The target is a tyrosine-type recombinase/integrase from Iocasia fonsfrigidae, and the sequence shown may be one domain of it.

Target sequence: MFCVNKKLGLRYYSLNEIKKVIQITQNLKHKTILVFIYSSGLRVSEVVKIKMNHIDIERKMLRVPQGKGKKDRYTILSDTALLYLRAYRSKYKIYEWLFPGRGEKHLSVRSVQKIFKKAVSKGI

Starting design, a 66-residue minibinder: QESLEAYKVTRLMIDLIEMLENGDYRDPEFKEKLEQMKEIIEKNDDFDEDPKEGVKQLQEILDRLQ

Backbone model:
């Protein structure tokens, strides 16, 4: 069995398995991260660098800076992703980084990988 | 009290989102939770726009599914 781990290994897991991982994830910040990755086709390296000004809620669009060739790319935010974003913003104060890490830095790729691995170990 | 009301609204919103994902929008509990969320927000003028817009979005989705 082979796993191509380009997007946190999500290409290996079935759609139903990813939904289960999201459902069992209790931490709202963690759940919102996973929903963004799954529903918008984001790399882990992309999700950690999202800022609030990258999101156009009215148009349901997310600007993803530093795509291949350093040109920005755009992706669509699902209704579910937008609902989770609203719940997340209701609970957490968001300044620069949508998903902050320690200090004024964004969350690390390693942290997101640990979030996913922990959820998989609980539900699958 | 204000943090308690914010906590309750956030919990209701998450529950409603999860019910939508499971297809449980016809369960009477869905509408009951949505009305509870609306009531809490209406009683407290200090709520931010995110919970208010969340209610509007949830109601719009419910209307389309019926």
């Amino acid at each position: 069995m082979f796993c191509v781990n380009k997007k946190l290994g999500l290409r290996y897991y079935s759609l139903n398995e990813i939904k289960k991982v999201i459902q069992i994830t209790q931490n709202l910040k963690h759940k919102t991260i996973l929903v963004f990755i799954y529903s918008s086709g984001l790399r882990v390296s992309e999700v950690v660098k999202i800022k609030m000004n990258h999101i156009d809620i009215e148009r349901k669009m997310l600007r993803v800076p530093q795509g291949k060739g350093k040109k920005d790319r755009y992706t669509i935010l699902s209704d579910t992703a937008l609902l989770y974003l609203r719940a997340y913003r209701s609970k957490y104060k968001i300044y620069e980084w949508l998903f902050p890490g320690r200090g004024e830095k964004h969350l690390s790729v390693r942290s997101v990988q640990k979030i996913f691995k922990k959820a998989v170990s609980k539900g699958i | 009290q204000e943090s308690l009301e914010a906590y309750k609204v956030t919990r209701l919103m998450i529950d409603l989102i999860e019910m939508l994902e499971n297809g449980d929008y016809r369960d009477p509990e869905f509408k009951e939770k949505l009305e509870q969320m609306k009531e809490i927000i209406e009683k407290n003028d200090d709520f931010d726009e995110d919970p208010k817009e969340g209610v509007k979005q949830l109601q719009e989705i419910l209307d389309r599914l019926q």

Every structure and every effect on binding described here is computed, a reasonable guess from a prediction model rather than a laboratory measurement.

## Round 1: I17->T

The starting design is the first template, and this round makes one swap in its helix 1, I17->T. The result is a far poorer predicted binder, so the template stays as it is. In the template, I17 packs against L83 and Y84 of the target. With T17 the model no longer settles on a binding pose. Threonine is smaller and more polar than isoleucine, so it probably fills this greasy contact less well.

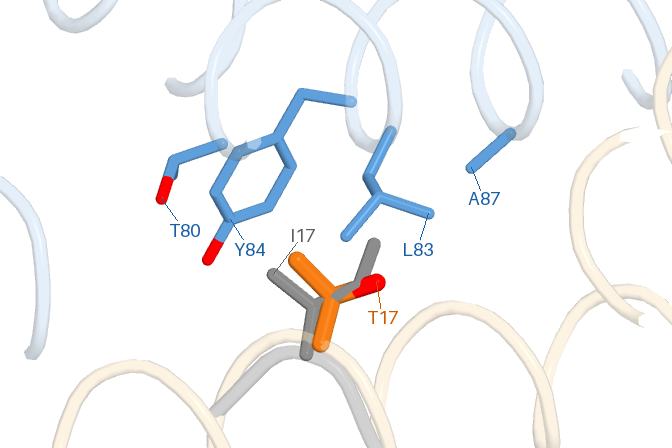
I17->T in the binder, laid onto the earlier pose, near target residues T80, L83, Y84 and A87, with the old side chain gray, the new one orange and the target blue. Here and below, any dashes link polar atoms that lie close in one sampled model; a bond that most other predictions lack is treated as absent in the text.

## Round 2: T10->L and D48->K

Two swaps go in together: T10->L in helix 1 and D48->K in a loop. Predicted binding is far weaker, and neither swap is kept. Binder T10 only grazes the target's L28, A87, S90 and K91, while D48 has no lasting contact. The new pose is too uncertain to read. One possible factor is charge, since K48 puts a positive group where the binder had a negative one, close in sequence to D50, which pairs with target arginines. The round cannot separate the two swaps.

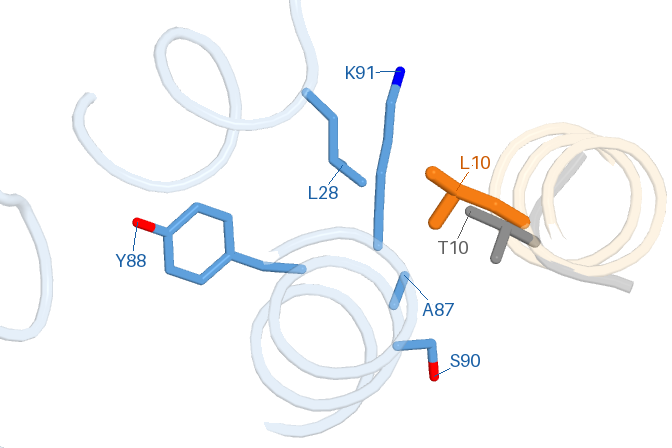
T10->L in the binder, laid onto the earlier pose, near target residues L28, A87, Y88, S90 and K91.

## Round 3: E5->A

A single swap in helix 1, E5->A, gives a better predicted binder, and A5 enters the template. Neither E5 nor A5 has a steady contact with the target. Elsewhere, binder M13 gains packing on target L83, while E21 loses its packing on Y84 but keeps a hydrogen bond to it. These small shifts do not explain the gain.

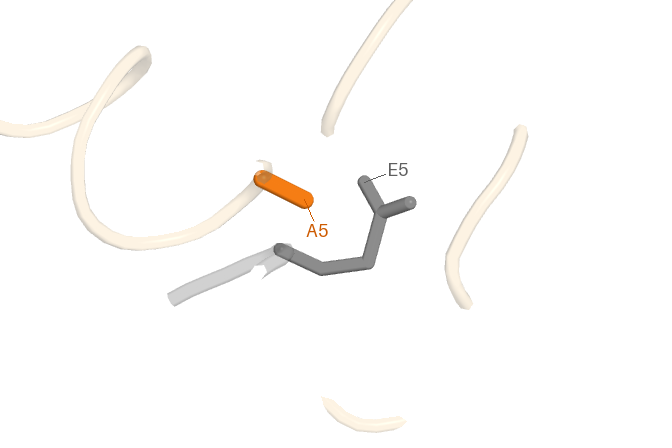
E5->A in the binder, at a position with no target residue close enough to be drawn.

## Round 4: R11->N and E21->Y

Both swaps, R11->N and E21->Y, fall in helix 1. Together they make a poorer predicted binder, and the template is unchanged. Position 11 has no steady target contact before or after. Binder E21 packs on target T80 and hydrogen-bonds to Y84, whereas Y21 merely grazes T80. M13 also loses its packing on L83. Tyrosine is bulkier than glutamate and carries no charge, which may suit this spot less well, though R11->N could contribute too.

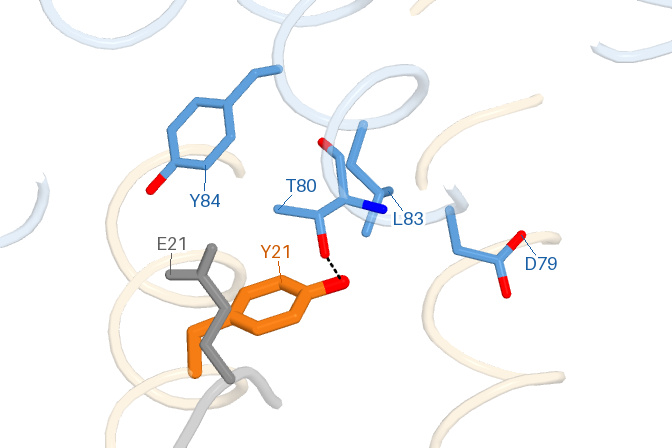
E21->Y in the binder, near target residues D79, T80, L83 and Y84.

## Round 5: Q57->N and I61->L

Helix 3 takes two swaps, Q57->N and I61->L. The pair is predicted to bind far more weakly, so both are dropped. In the template, the Q57 side chain hydrogen-bonds to the backbone of target D79 and packs on L83, and I61 packs on D79. The variant has no trustworthy pose. Asparagine has the same amide group as glutamine on a shorter side chain, so it may not reach as far, but the share of I61->L is unknown.

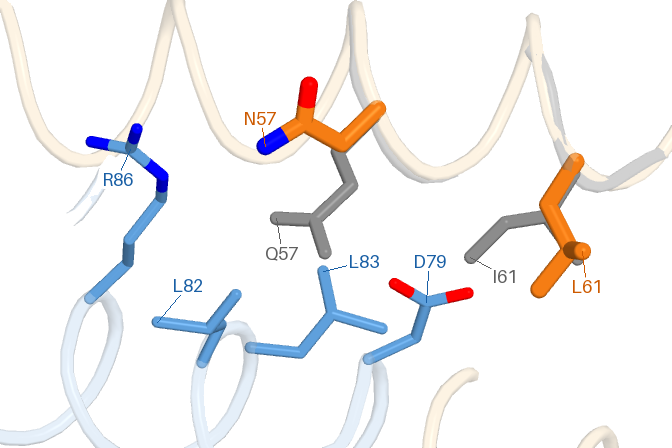
Q57->N and I61->L in the binder, laid onto the earlier pose, near target residues D79, L82, L83 and R86.

## Round 6: D50->L

Here D50->L, in helix 3, is tested alone. It is a far poorer predicted binder, and D50 remains in the template. That aspartate packs on target R86 and R89 and forms salt bridges with both. With L50 the model finds no reliable pose. The likely reason is charge: leucine cannot pair with two arginines.

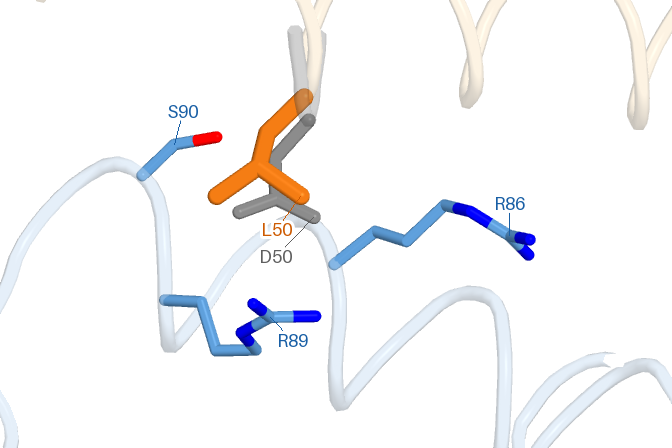
D50->L in the binder, near target residues R86, R89 and S90.

## Round 7: R11->K and Q57->E

This round joins R11->K in helix 1 to Q57->E in helix 3. Predicted binding is stronger, and both swaps join the template. K11, like R11, has no steady contact with the target. At position 57, the hydrogen bond to D79 and the packing on L83 give way to a salt bridge between E57 and target R86. Binder E21 regains packing on Y84, while M13 loses L83. The new negative charge facing an arginine is a plausible source of the gain, though the swaps were not tested apart.

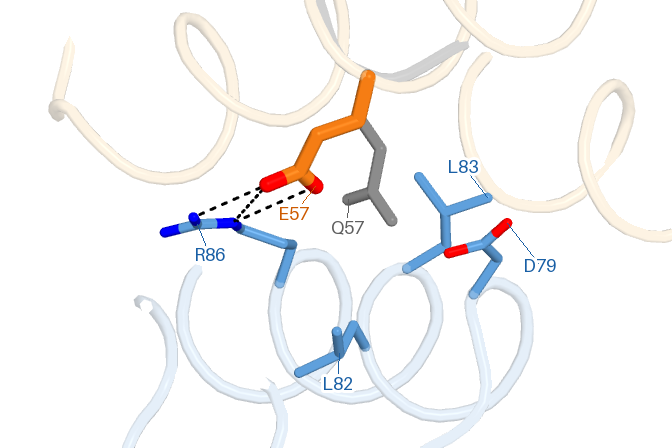
Q57->E in the binder, near target residues D79, L82, L83 and R86.

## Round 8: M13->E and R64->Y

M13->E changes helix 1 and R64->Y changes helix 3. The double variant is a far poorer predicted binder, and the template holds. Binder M13 packs on target R86 and A87, and R64 forms a salt bridge with D79. No dependable pose emerges for the variant. Tyrosine cannot replace the charge pairing of R64, which may be part of the loss, but M13->E may matter as much or more.

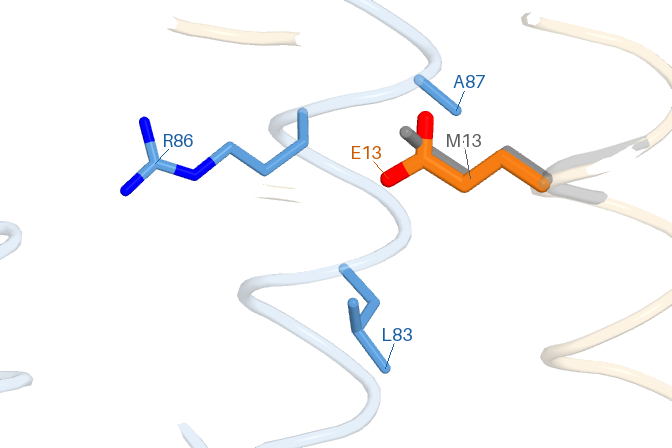
M13->E in the binder, laid onto the earlier pose, near target residues L83, R86 and A87.

## Round 9: Y7->Q and T10->L

Helix 1 receives Y7->Q and T10->L. The pair makes a better predicted binder and becomes part of the template. Position 7 lacks a steady target contact either way. T10 only grazes the target, but L10 packs on A87 and K91. Leucine's larger nonpolar side chain probably covers this patch better. The same T10->L swap sat in round 2's far weaker pair, so its effect may depend on its partner or on the template.

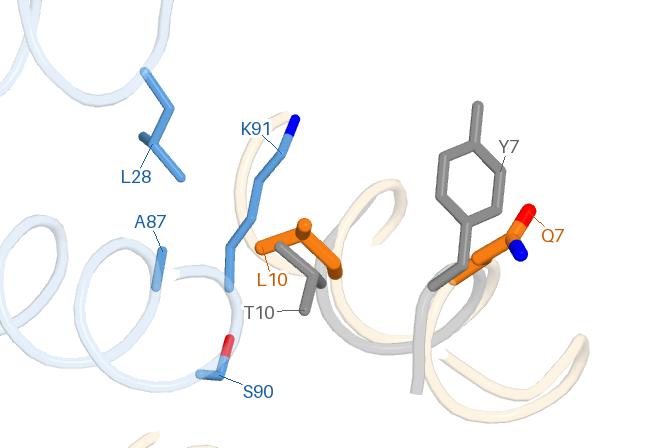
Y7->Q and T10->L in the binder, near target residues L28, A87, S90 and K91.

## Round 10: E21->D and E53->W

With E21->D in helix 1 and E53->W in helix 3, predicted binding is weaker, and the template keeps both glutamates. Binder E21 packs on target T80 and Y84 and hydrogen-bonds to Y84. D21 hydrogen-bonds to T80 and packs on it, but loses Y84. W53 still packs on R86, as E53 does, and L10 gains packing on L28. Aspartate is shorter than glutamate, which may be why Y84 is lost, yet E53->W could also be to blame.

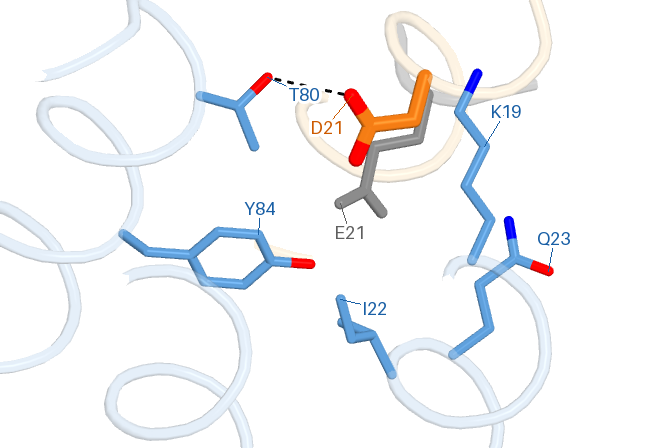
E21->D in the binder, near target residues K19, I22, Q23, T80 and Y84.

## Round 11: G54->P

One swap, G54->P in helix 3, produces a far poorer predicted binder, and G54 stays. The glycine only grazes target L83 and R86, while P54 packs on R86 and binder I61 gains packing on L83. The cost appears at D50, which loses its packing on both arginines and its salt bridge with R86, keeping only the one with R89. That weakened charge pairing is a likely reason for the drop.

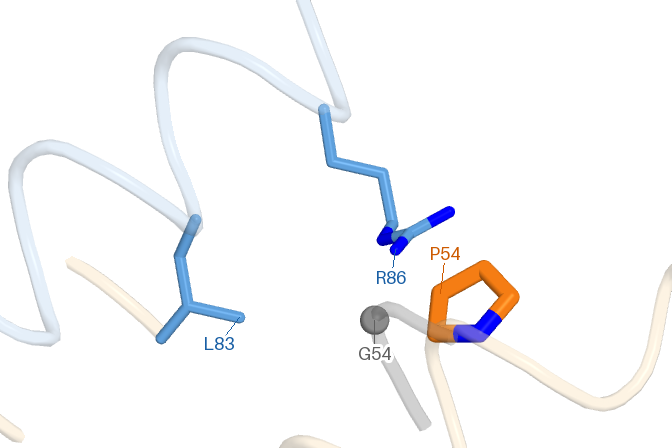
G54->P in the binder, near target residues L83 and R86.

## Round 12: E2->L and E53->D

E2->L, in the loop before helix 1, is paired with E53->D in helix 3. Predicted binding is about the same, so the template does not change. Binder E2 grazes target S90 and K91, and L2 packs on K91. D53 keeps the packing on R86 and adds a salt bridge with it, while P51 loses its packing on S90. The modelled gains and losses may simply offset each other.

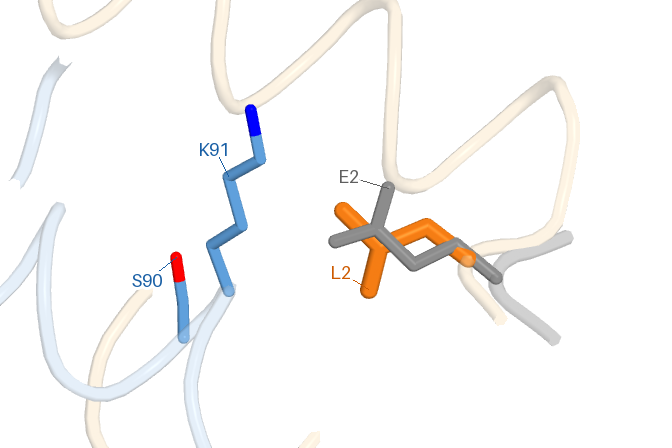
E2->L in the binder, near target residues S90 and K91.

## Round 13: I14->K and E21->D

Two helix 1 swaps, I14->K and E21->D, leave a far poorer predicted binder and an unchanged template. Binder I14 packs on target L28, but K14 only grazes Q26. D21 hydrogen-bonds to T80 and loses E21's contacts with Y84, and P51 no longer packs on S90. A charged lysine is probably a poor substitute for isoleucine against a nonpolar leucine, though E21->D may add to the loss.

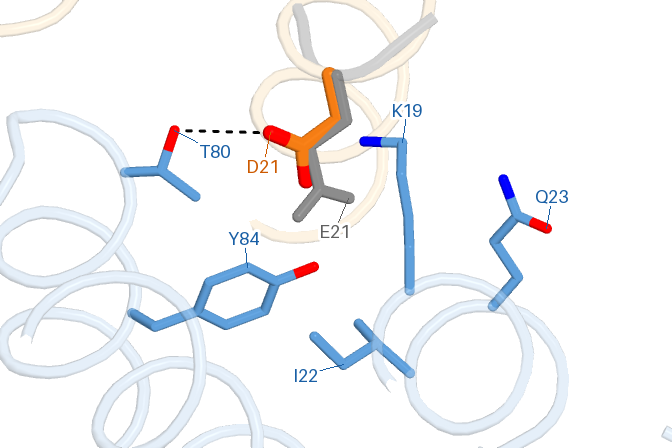
E21->D in the binder, near target residues K19, I22, Q23, T80 and Y84.

## Round 14: M13->T and I17->V

Helix 1 changes at two contact positions, M13->T and I17->V. This is a poorer predicted binder, and neither swap is carried forward. Binder M13 packs on target R86 and A87, whereas T13 only grazes L83 and A87. V17 keeps the packing on L83 and Y84 and adds T80. E57 gains packing on R86, and P51 loses S90. Threonine's smaller size may account for the thinner contact at 13, but the pair leaves the blame open.

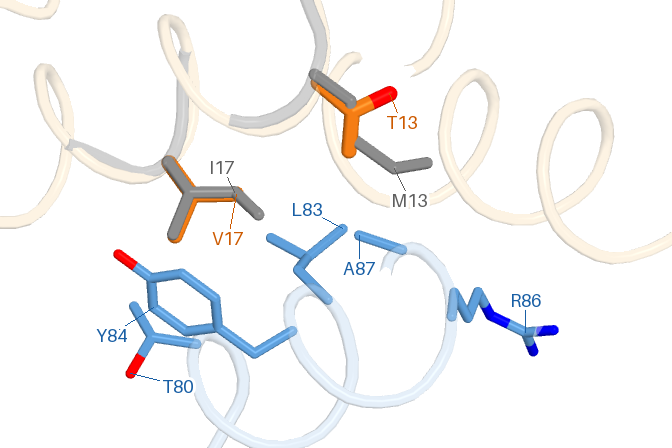
M13->T and I17->V in the binder, near target residues T80, L83, Y84, R86 and A87.

## Round 15: E18->Q and L58->I

E18->Q in helix 1 and L58->I in helix 3 leave predicted binding essentially level, and the template stays. Binder E18 has a salt bridge with target K31. Q18, which has no charge, only grazes K31 and Y84. I58 packs on L83 just as L58 does, and I17 gains packing on T80. The charge pair at K31 may therefore add little, or its loss may be offset elsewhere.

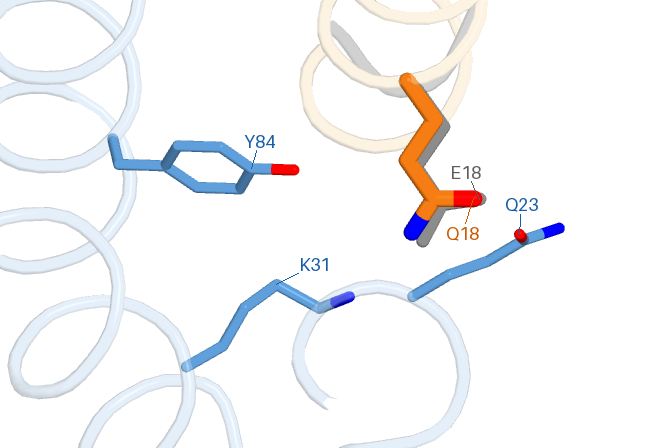
E18->Q in the binder, near target residues Q23, K31 and Y84.

## Round 16: E2->G and L20->I

The swaps are E2->G in the loop and L20->I in helix 1. No real change in predicted binding follows, and neither is adopted. G2 gives up light contact with target S90 and K91. I20 grazes T80 and L83, where L20 grazed only L83. I17 gains T80, E57 gains packing on R86, and E21 loses its packing on T80. Isoleucine and leucine are similar in size and polarity, which fits the flat result.

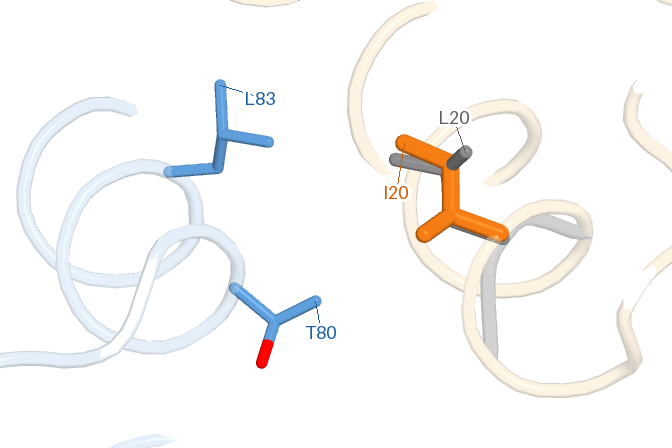
L20->I in the binder, near target residues T80 and L83.

## Round 17: P51->Y and E57->D

Both swaps, P51->Y and E57->D, are in helix 3. The variant is a poorer predicted binder, so the template keeps P51 and E57. Y51 still packs on target S90, and D57 still has its salt bridge with R86, now with packing as well. L10 gains L28 and I61 gains L83. Nothing in these contacts explains the weaker prediction.

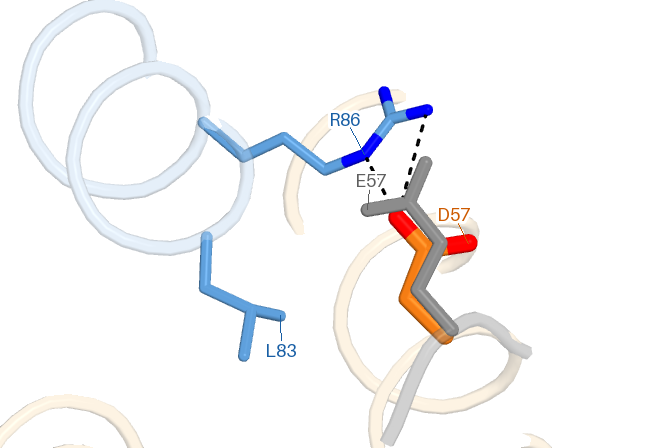
E57->D in the binder, near target residues L83 and R86.

## Round 18: I17->V and L20->M

I17->V returns, this time with its helix 1 neighbor L20->M. Predicted binding is far weaker, and the template is kept. Yet V17 packs on target L83 and Y84 as I17 does, M20 packs on T80 and L83, and E57 gains packing on R86. The contacts look at least as full as before, so they do not account for the drop.

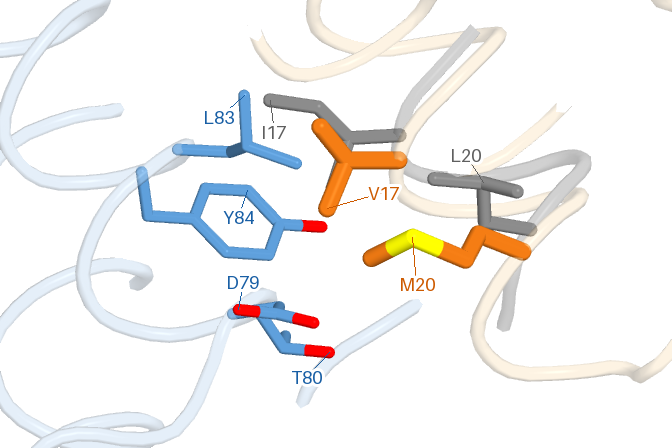
I17->V and L20->M in the binder, near target residues D79, T80, L83 and Y84.

## Round 19: I14->L and D50->W

I14->L in helix 1 joins D50->W in helix 3. The outcome is a far poorer predicted binder, and neither swap is kept. L14 packs on target Y84 instead of L28. W50 packs on M52, I57, R86 and R89 but has no salt bridge with either arginine. E18 loses its salt bridge with K31, and N22 its hydrogen bond to Q23. Uncharged tryptophan cannot replace aspartate's charge pairing, a likely part of the loss, though I14->L may share it.

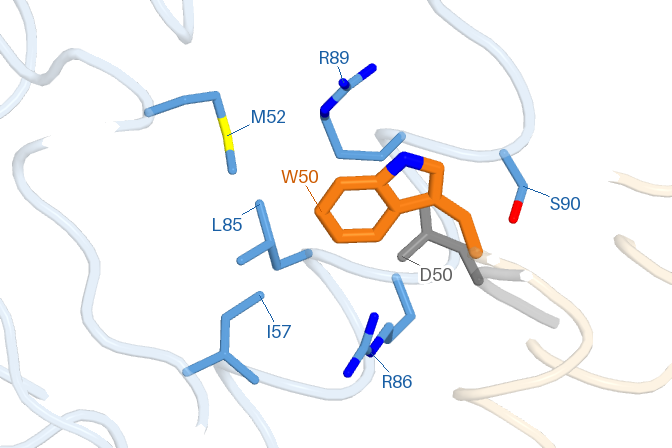
D50->W in the binder, near target residues M52, I57, L85, R86, R89 and S90.

## The final design

The best design is the template from round 9, carrying E5->A, Y7->Q, T10->L, R11->K and Q57->E. It is a far better predicted binder than the starting design.

Final design: QESLAAQKVLKLMIDLIEMLENGDYRDPEFKEKLEQMKEIIEKNDDFDEDPKEGVKELQEILDRLQ

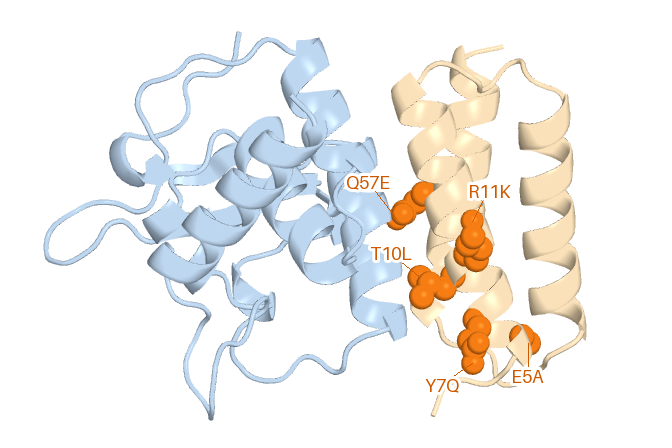
The whole final complex, with the target pale blue, the binder pale orange and the side chains that differ from the start shown as orange spheres.

## What this target wants from a binder

The predictions favor a nonpolar face on helix 1. Isoleucine at 17, against target L83 and Y84, has the clearest support, because threonine alone is far worse, and valine does not help in either pair. Isoleucine at 14, against L28, and methionine at 13, against R86 and A87, also look best kept, though their replacements were only tried in pairs. Leucine at 10 suits A87 and K91 in the final template, despite its place in one failed pair.

On helix 3, the predictions favor negative charge facing the target's arginines. Aspartate at 50, paired with R86 and R89, is the firmest case: leucine alone is far worse, and tryptophan also fails in a pair. Glutamate at 57 appears in a better pair, while asparagine and aspartate there appear in weaker ones, so both length and charge may count. Glutamate at 21 is also worth keeping, since tyrosine and aspartate both come with weaker predictions.

Some positions seem more forgiving. Changes at 2, 18 and 58, and leucine to isoleucine at 20, appear in pairs with no real change. Alanine at 5 helps on its own without touching the target, for reasons the contacts do not show.

The predictions advise against proline at 54, uncharged side chains at 50, and small polar or charged ones on the nonpolar face of helix 1. The cases against D48->K, I61->L and R64->Y are less certain, because each was seen only once, in a failed pair.